# Design review: a nanobody against an AraC/XylS-type helix-turn-helix protein

The target was an HTH araC/xylS-type domain-containing protein from Bacteroidota.

Target sequence: MTTIFFTLIRQHFKEQHNVQFYADKLFISRKYLTKVINKTMYKSPRDIIHQVLVVEARMLLRNSNSNVNEVASQLKFSDQASFIKFLKKHVGKSPLEYKGSDLY

Starting nanobody, numbered sequentially along the chain: EVQLVESGGGVVQPGGSLRLSCVASRIISSSENMAWYRQTPGNQRDWLATILFGNITFYADSVKGRFTVSRDNAKNTVYLQMNSLRPEDTALYYCRDLRYGYWGQGTLVTVSS

Backbone model:
């Protein structure tokens, strides 16, 4: 179960941020997926997907000539404001602040 | 198929550091998604840390801030850097391949004065 979940994340995370998409692909409920991942890693499926997005966002901000709006578009955020809100929620920084940080 | 070999265990004093290594006998895809566990006698293996896609890390609360998982893709090796070790960290430490579910043989860490 968890192995296939990670494979699906790698294939779809840029376009599919919602846990429901992954639960549907696995032919299980969202509650059951959450139970399995919590038991395995003490994390929610949402936490895993969001951390993968956070790391990719930093890579795009640092390693491309893309501006914040272009990175938001590449990661399928509805607009730049949504992307900024996402990063502030998850790393406490704006996209430009996160680009310049030394976070691992 | 895939054989995982842990190394780097030993005896250290409280507050000390160790770096564990996990080497896969087969190269390629399985080494991107790896996890570390530990086990004390009579207990189930307890999850410590996971590295996904070679670079995205997650930690159990009990080790967050003290342990760091990392990967060297060129050497097909995953590491667990353990700092600020405590007597309760004494255990047999295992790596696990998360694609195929293989386990290593384990490496013993003893933290004692």
């Amino acid at each position: 179960m968890t192995t296939i979940f990670f494979t699906l994340i790698r294939q779809h995370f840029k376009e599919q941020h919602n846990v429901q998409f992954y639960a549907d692909k696995l032919f299980i409920s969202r509650k059951y997926l959450t139970k399995v991942i919590n038991k395995t890693m003490y994390k929610s499926p949402r936490d895993i997907i969001h951390q993968v997005l956070v790391v990719e966002a930093r890579m795009l901000l640092r390693n491309s000539n893309s501006n914040v709006n272009e990175v938001a578009s590449q990661l399928k955020f509805s607009d730049q404001a949504s992307f900024i809100k996402f990063l502030k929620k998850h790393v406490g920084k704006s996209p430009l602040e996160y680009k310049g940080s030394d976070l691992y | 198929e895939v054989q995982l070999v842990e190394s780097g265990g030993g005896v250290v004093q409280p507050g000390g550091s160790l770096r564990l290594s996990c080497v896969a006998s087969r190269i390629i895809s399985s080494s991107e998604n790896m996890a570390w566990y530990r086990q004390t006698p009579g207990n189930q293996r307890d999850w410590l840390a996971t590295i996904l896609f070679g670079n995205i890390t997650f930690y159990a609360d009990s080790v967050k801030g003290r342990f760091t998982v990392s990967r060297d893709n060129a050497k097909n090796t995953v590491y667990l850097q353990m700092n600020s070790l405590r007597p309760e960290d004494t255990a047999l430490y295992y790596c696990r391949d998360l694609r195929y579910g293989y386990w290593g043989q384990g490496t013993l860490v003893t933290v004692s004065s």

All structures and binding effects described here were inferred by computation rather than observed.

## Trial 1

The binder edits were F53→I + L98→I. In CDR2, F53 lay against target F6, I9, R10 and V52, while L98 in CDR3 made a backbone hydrogen bond to target T3. In the predictions, the pair seemed to diminish affinity.

No reliable pose emerged, and the starting design remained the parent. Isoleucine may have covered the target patch less well than a flat ring, though either edit could have been responsible.

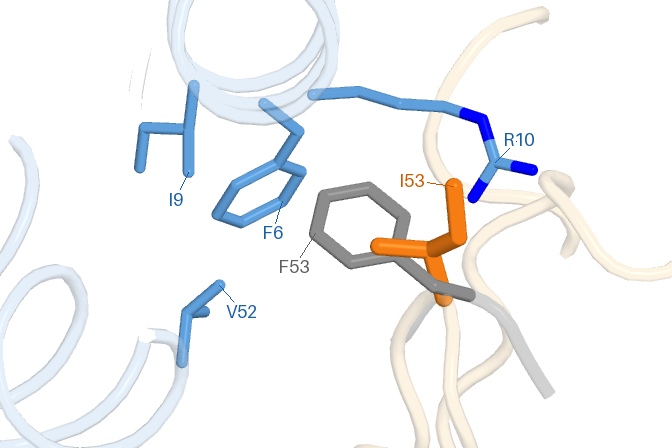
Binder F53→I overlaid on the parent's pose, with the old side chain gray, the new one orange, and target F6, I9, R10 and V52 blue. Each close-up shows one of several predicted models, with close polar atoms joined by dashes; only those that persist from model to model count as bonds in the text.

## Trial 2

L52→T + F53→Y + F58→M + Y59→D reworked the binder's CDR2. Beside F53, L52 touched target F6. F58 rested on target M41, I48 and Q51, and Y59 made a backbone hydrogen bond to target K43. The prediction for this set against the target was strongly unfavorable.

The binder could not be placed with confidence. Adding polarity to a largely hydrophobic face was a plausible cause.

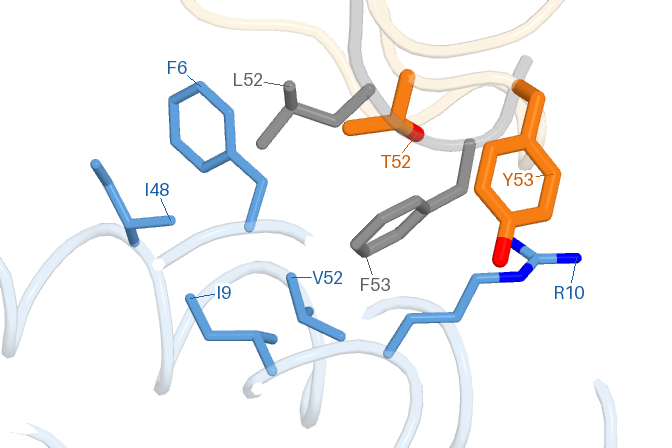
Binder F53→Y + L52→T overlaid on the parent's pose, with target F6, I9, R10, I48 and V52.

## Trial 3

F53→D + R99→A replaced the same CDR2 ring and a CDR3 arginine that leaned on target T3. These binder edits were expected to lower affinity sharply.

There was no dependable pose. Although aspartate could in principle pair with target R10, it probably suited the nonpolar target I9 and V52 poorly.

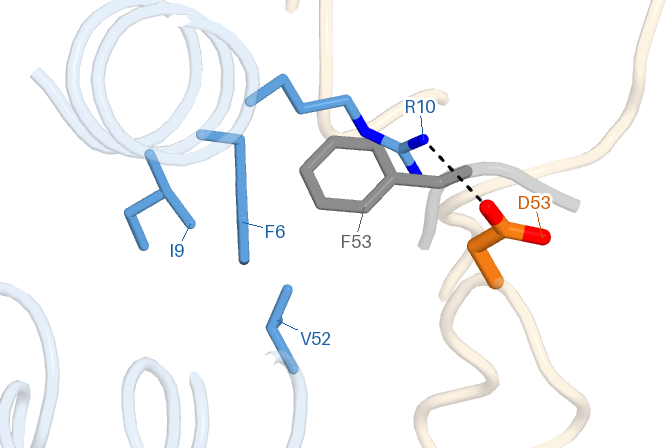
Binder F53→D with target F6, I9, R10 and V52.

## Trial 4

I56→V + G101→L altered a CDR2 residue touching target V52 and V55 and a CDR3 glycine without stable target contact. The resulting binder was predicted to grip the target more firmly, and it became the parent.

Binder V56 kept both contacts and added target Q51, while framework W47 lost target Y42. Binder L101 made no lasting contact. A better fit for the smaller valine was the simplest reading, but an indirect effect of L101 remained possible.

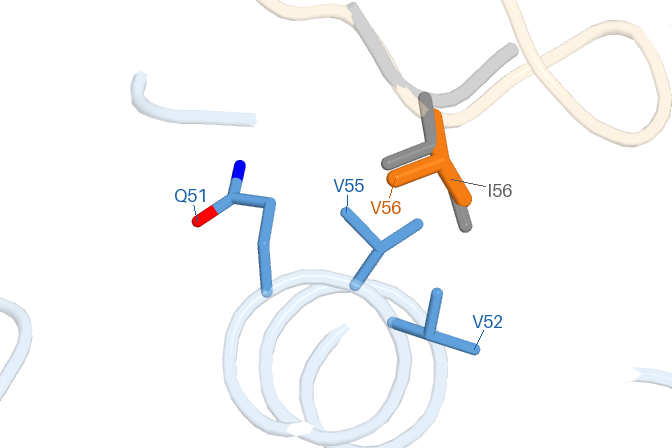
Binder I56→V with target Q51, V52 and V55.

## Trial 5

V56→I + F58→L restored the binder's isoleucine beside target Q51, V52 and V55 and removed the ring on target M41, I48 and Q51. The computed effect on binding was strongly negative.

No convincing pose was found. Since the starting design had accommodated I56, suspicion fell mainly on leucine, which offers less packing surface than phenylalanine.

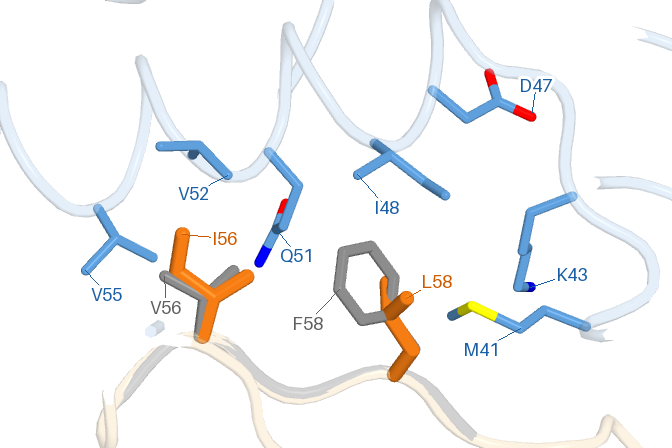
Binder V56→I + F58→L overlaid on the parent's pose, with target residues including M41, I48, Q51, V52 and V55.

## Trial 6

F58→S + L98→H changed the binder ring on target M41, I48 and Q51, and the leucine that now touched target F6 as well as T3. The pair seemed to diminish predicted affinity greatly.

The pose was unresolved. Both edits put polar groups at hydrophobic contacts, and serine probably left much of the ring's space empty.

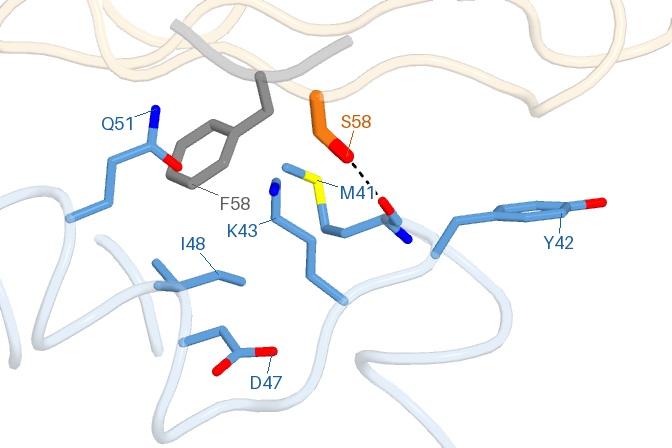
Binder F58→S with target M41, Y42, K43, D47, I48 and Q51.

## Trial 7

N55→G + F58→Y removed a CDR2 side chain that grazed target V55 and added a hydroxyl to the ring beside target I48. For target binding, the computed verdict was highly unfavorable.

Modelling gave no trustworthy placement. The hydroxyl may have lacked room or a hydrogen-bond partner, or glycine may have loosened the loop.

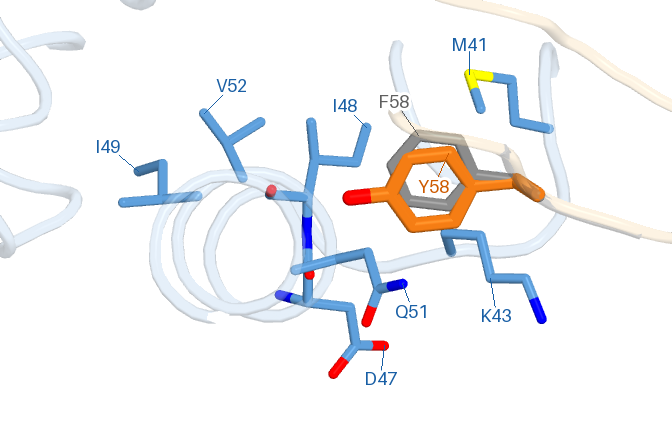
Binder F58→Y overlaid on the parent's pose, with target residues including M41, D47, I48 and Q51.

## Trial 8

F53→Q + N55→T exchanged the ring on target F6, I9, R10 and V52 and the asparagine near target V55. These binder edits were expected to lower affinity substantially.

No clear pose resulted. A flexible, polar glutamine was probably a poor substitute for aromatic packing, although the threonine's share was unknown.

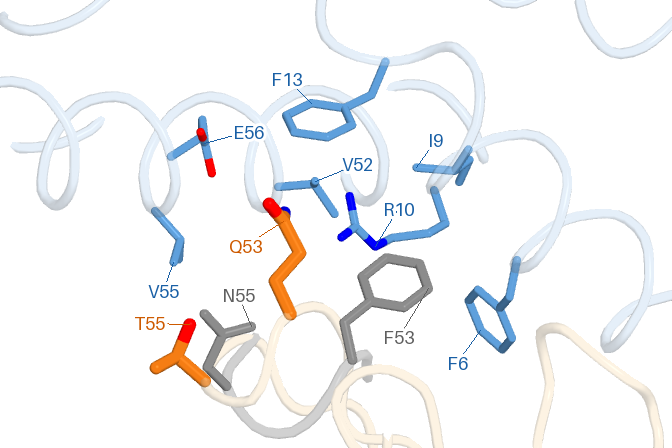
Binder F53→Q + N55→T with target residues including F6, I9, R10, V52 and V55.

## Trial 9

E32→Q + L52→F neutralized the CDR1 glutamate that formed a salt bridge with target R10 and enlarged the leucine on target F6. This yielded a binder modelled to grip far less firmly than the parent.

Its position on the target was uncertain. Losing the charge pair and adding bulk could both have contributed.

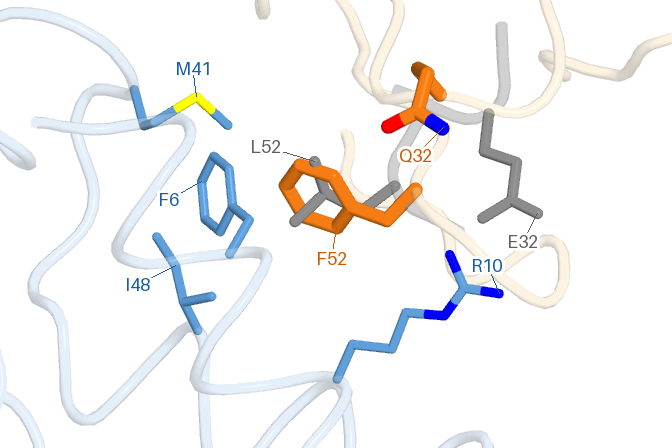
Binder L52→F + E32→Q with target F6, R10, M41 and I48.

## Trial 10

The binder edits were E32→D + N33→D + L52→F + L98→F. E32 paired with target R10, N33 brushed target F6, and both leucines lay against that same ring, with L98 also bonded through backbone to target T3. The predicted effect on binding was negative.

The pose shifted. Binder D33 took over the salt bridge as D32 lost contact, F52 touched target F6, R10 and V52, and F98 met target R10. The framework gained target T2 and T3, but binder T50 lost target M41, and binder F53 lost target F6 and I9. The new contacts apparently did not repay the displaced packing.

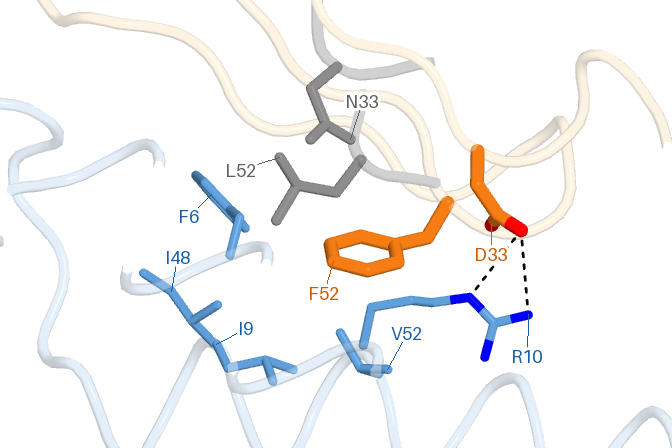
Binder L52→F + N33→D with target F6, I9, R10, I48 and V52.

## Trial 11

The binder received S31→L + N55→S + V56→I + R99→D. S31 in CDR1 had no stable contact, N55 and R99 grazed target V55 and T3 respectively, and V56 sat on target Q51, V52 and V55. The set seemed to diminish modelled affinity.

Binder I56 kept valine's partners, while the other new residues made no lasting contact. The pose moved and binder L98 lost its hydrogen bond to target T3, perhaps reflecting a poorer overall fit.

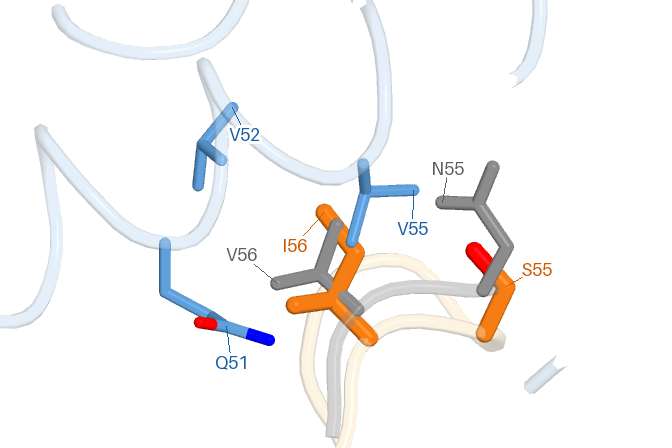
Binder V56→I + N55→S with target Q51, V52 and V55.

## Trial 12

S31→I + N55→G + R99→D + L101→N changed peripheral binder residues, of which only N55 and R99 lightly touched the target, at V55 and T3. The prediction against the target was strongly unfavorable.

Binder D99 formed a salt bridge with target R10, N101 grazed target T3, and F53 traded target F6 for F13. These contacts did not explain so large a decline, but an added salt bridge was evidently no guarantee of improvement.

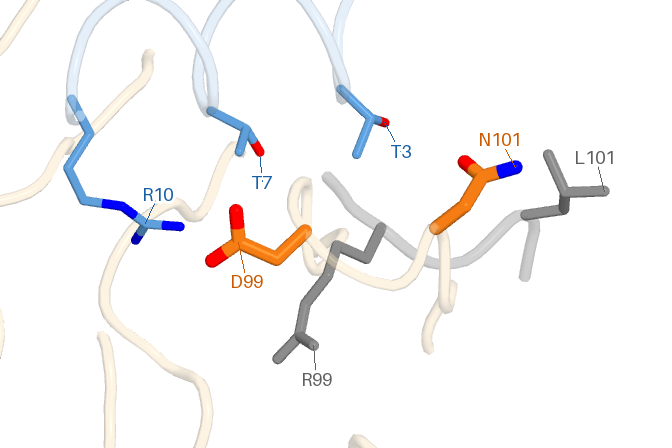
Binder R99→D + L101→N with target T3, T7 and R10.

## Trial 13

N55→I + Y59→F made two CDR2 residues more hydrophobic. They had only skimmed target V55 and K43, respectively. The edits were expected to lower affinity for the target.

Binder I55 settled against target V55 and M59, and F59 grazed target M41. The pose shifted, gaining contacts with target T2, T3 and R10 but breaking binder E32's salt bridge and the packing of binder T50 and L52. The new hydrophobic contact may have drawn the binder out of a better position.

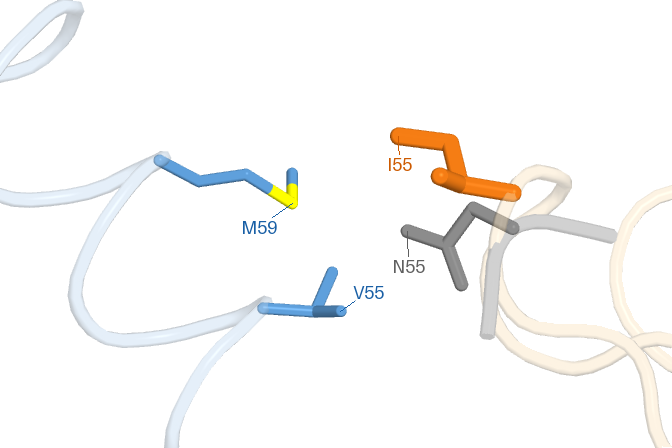
Binder N55→I with target V55 and M59.

## Trial 14

E32→Y + Y59→E replaced the binder's charged partner for target R10 and the tyrosine at the edge of target K43. The resulting binder was predicted to hold the target much less firmly than the parent.

Binder Y32 lay against target R10 and hydrogen-bonded to it, while E59 found no stable partner. Binder F58 gained target K43, and F53 lost target F6. A neutral hydrogen bond may have been a poor replacement for the salt bridge, though that edit was not isolated.

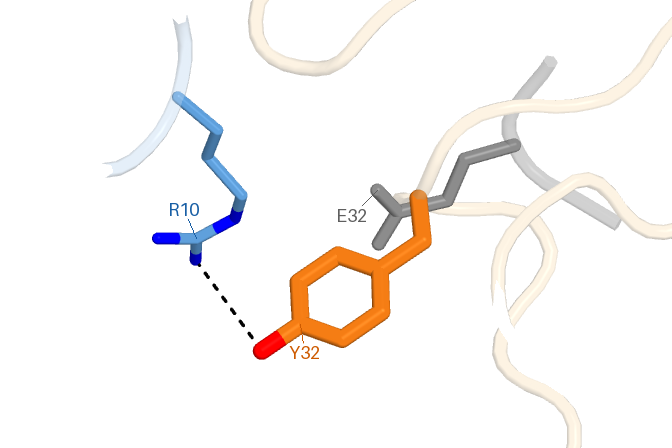
Binder E32→Y with target R10.

## Trial 15

The binder edits were S31→L + N33→V + N55→D + L101→N. N33 and N55 lightly touched target F6 and V55 respectively, and the other two had no persistent contact. The computed effect on binding was positive, and this variant became the parent.

Of the new residues, only V33 engaged the target, against F6. In the framework, Y37 gained a hydrogen bond to the backbone of target T40, D46 gained one to target Y42, and W47 regained that tyrosine. Better framework seating may have supplied the benefit, but no single edit could be credited.

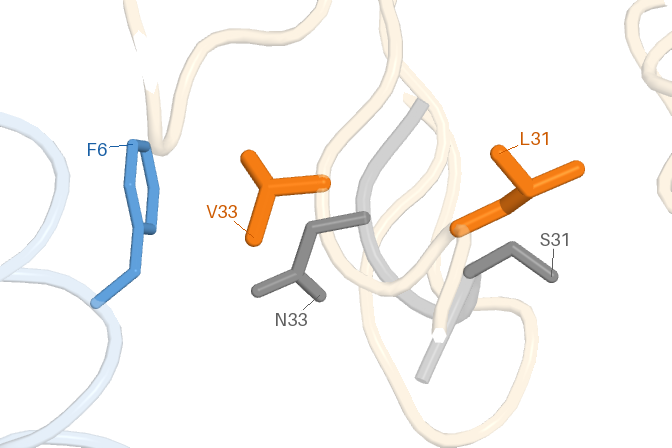
Binder N33→V + S31→L with target F6.

## Trial 16

V33→N + R99→N reverted the binder valine on target F6 and shortened the arginine, which now had both packing and a backbone hydrogen bond with target T3. The pair seemed to enhance predicted affinity and was carried forward.

Binder N33 stayed against target F6, so that contact did not require valine. Binder N99 only brushed target T3, F6 and T7, while L98 exchanged target T40 for F6. The smaller neighbor may have let L98 settle better, although the contacts offered no firm explanation.

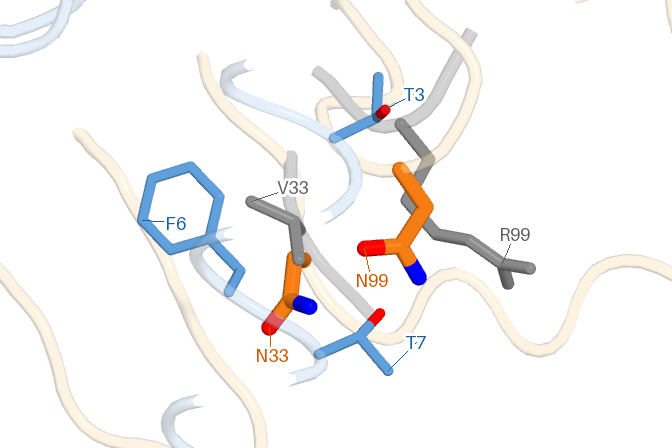
Binder R99→N + V33→N with target T3, F6 and T7.

## Trial 17

F53→L + G54→A changed the binder ring now lying on target I9, R10, F13 and V52, and the adjacent glycine that grazed target V55. For target binding, the prediction was highly unfavorable, and the parent was kept.

No reliable pose remained. Leucine may have failed to match the ring's broad surface, or alanine may have strained a turn suited to glycine.

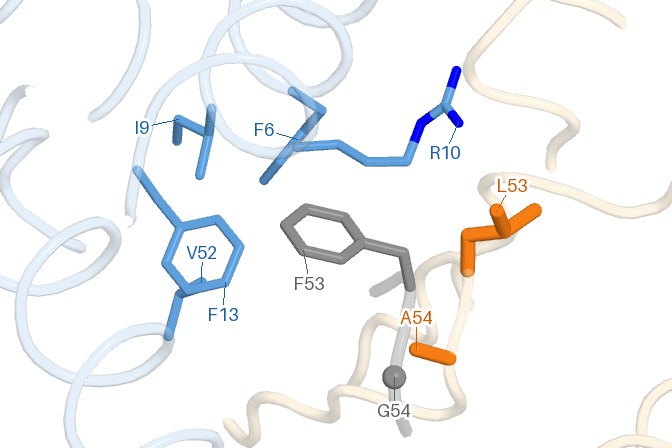
Binder F53→L + G54→A with target F6, I9, R10, F13 and V52.

## What the predictions favored

The best design came from trial 16 and was predicted to bind far better than the start, with a confidently modelled interface. It carried S31→L + N55→D + I56→V + R99→N + G101→N.

Final sequence: EVQLVESGGGVVQPGGSLRLSCVASRIISSLENMAWYRQTPGNQRDWLATILFGDVTFYADSVKGRFTVSRDNAKNTVYLQMNSLRPEDTALYYCRDLNYNYWGQGTLVTVSS

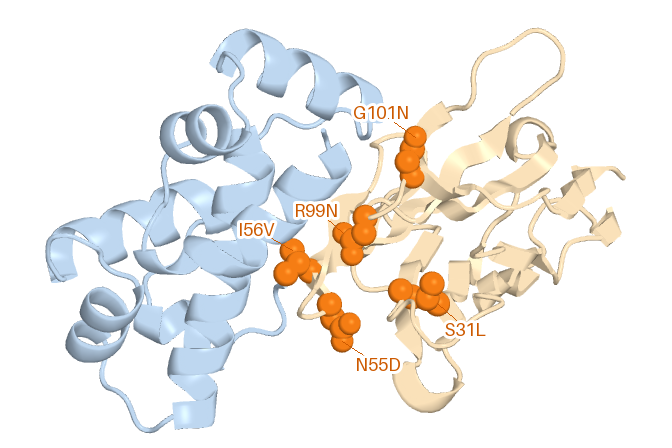
The final complex, with the target pale blue, the binder pale orange and side chains that differ from the start as orange spheres.

The predictions favored a hydrophobic CDR2 built around two phenylalanines: binder F53 on target I9, R10, F13 and V52, and binder F58 on target M41, K43, I48 and Q51. Every variant replacing either ring lost a reliable pose, although each also carried other edits. Aliphatic residues suited the nearby positions, with binder L52 on target F6 and binder V56 on target Q51, V52 and V55.

Around that core, the favored binder paired E32 with target R10 and placed N33 and L98 against target F6. Its framework covered the target's T40–K43 stretch, with hydrogen bonds from Y37 and D46 and packing from W47 and T50. Binder positions 31, 55, 99 and 101 had room for change, though variants carrying G55 or D99 always fared worse.

The predictions argued against replacing either ring, removing the charge at binder position 32, or adding hydrophobic bulk at binder positions 52 and 55, where new contacts came with a shifted pose and the loss of existing ones.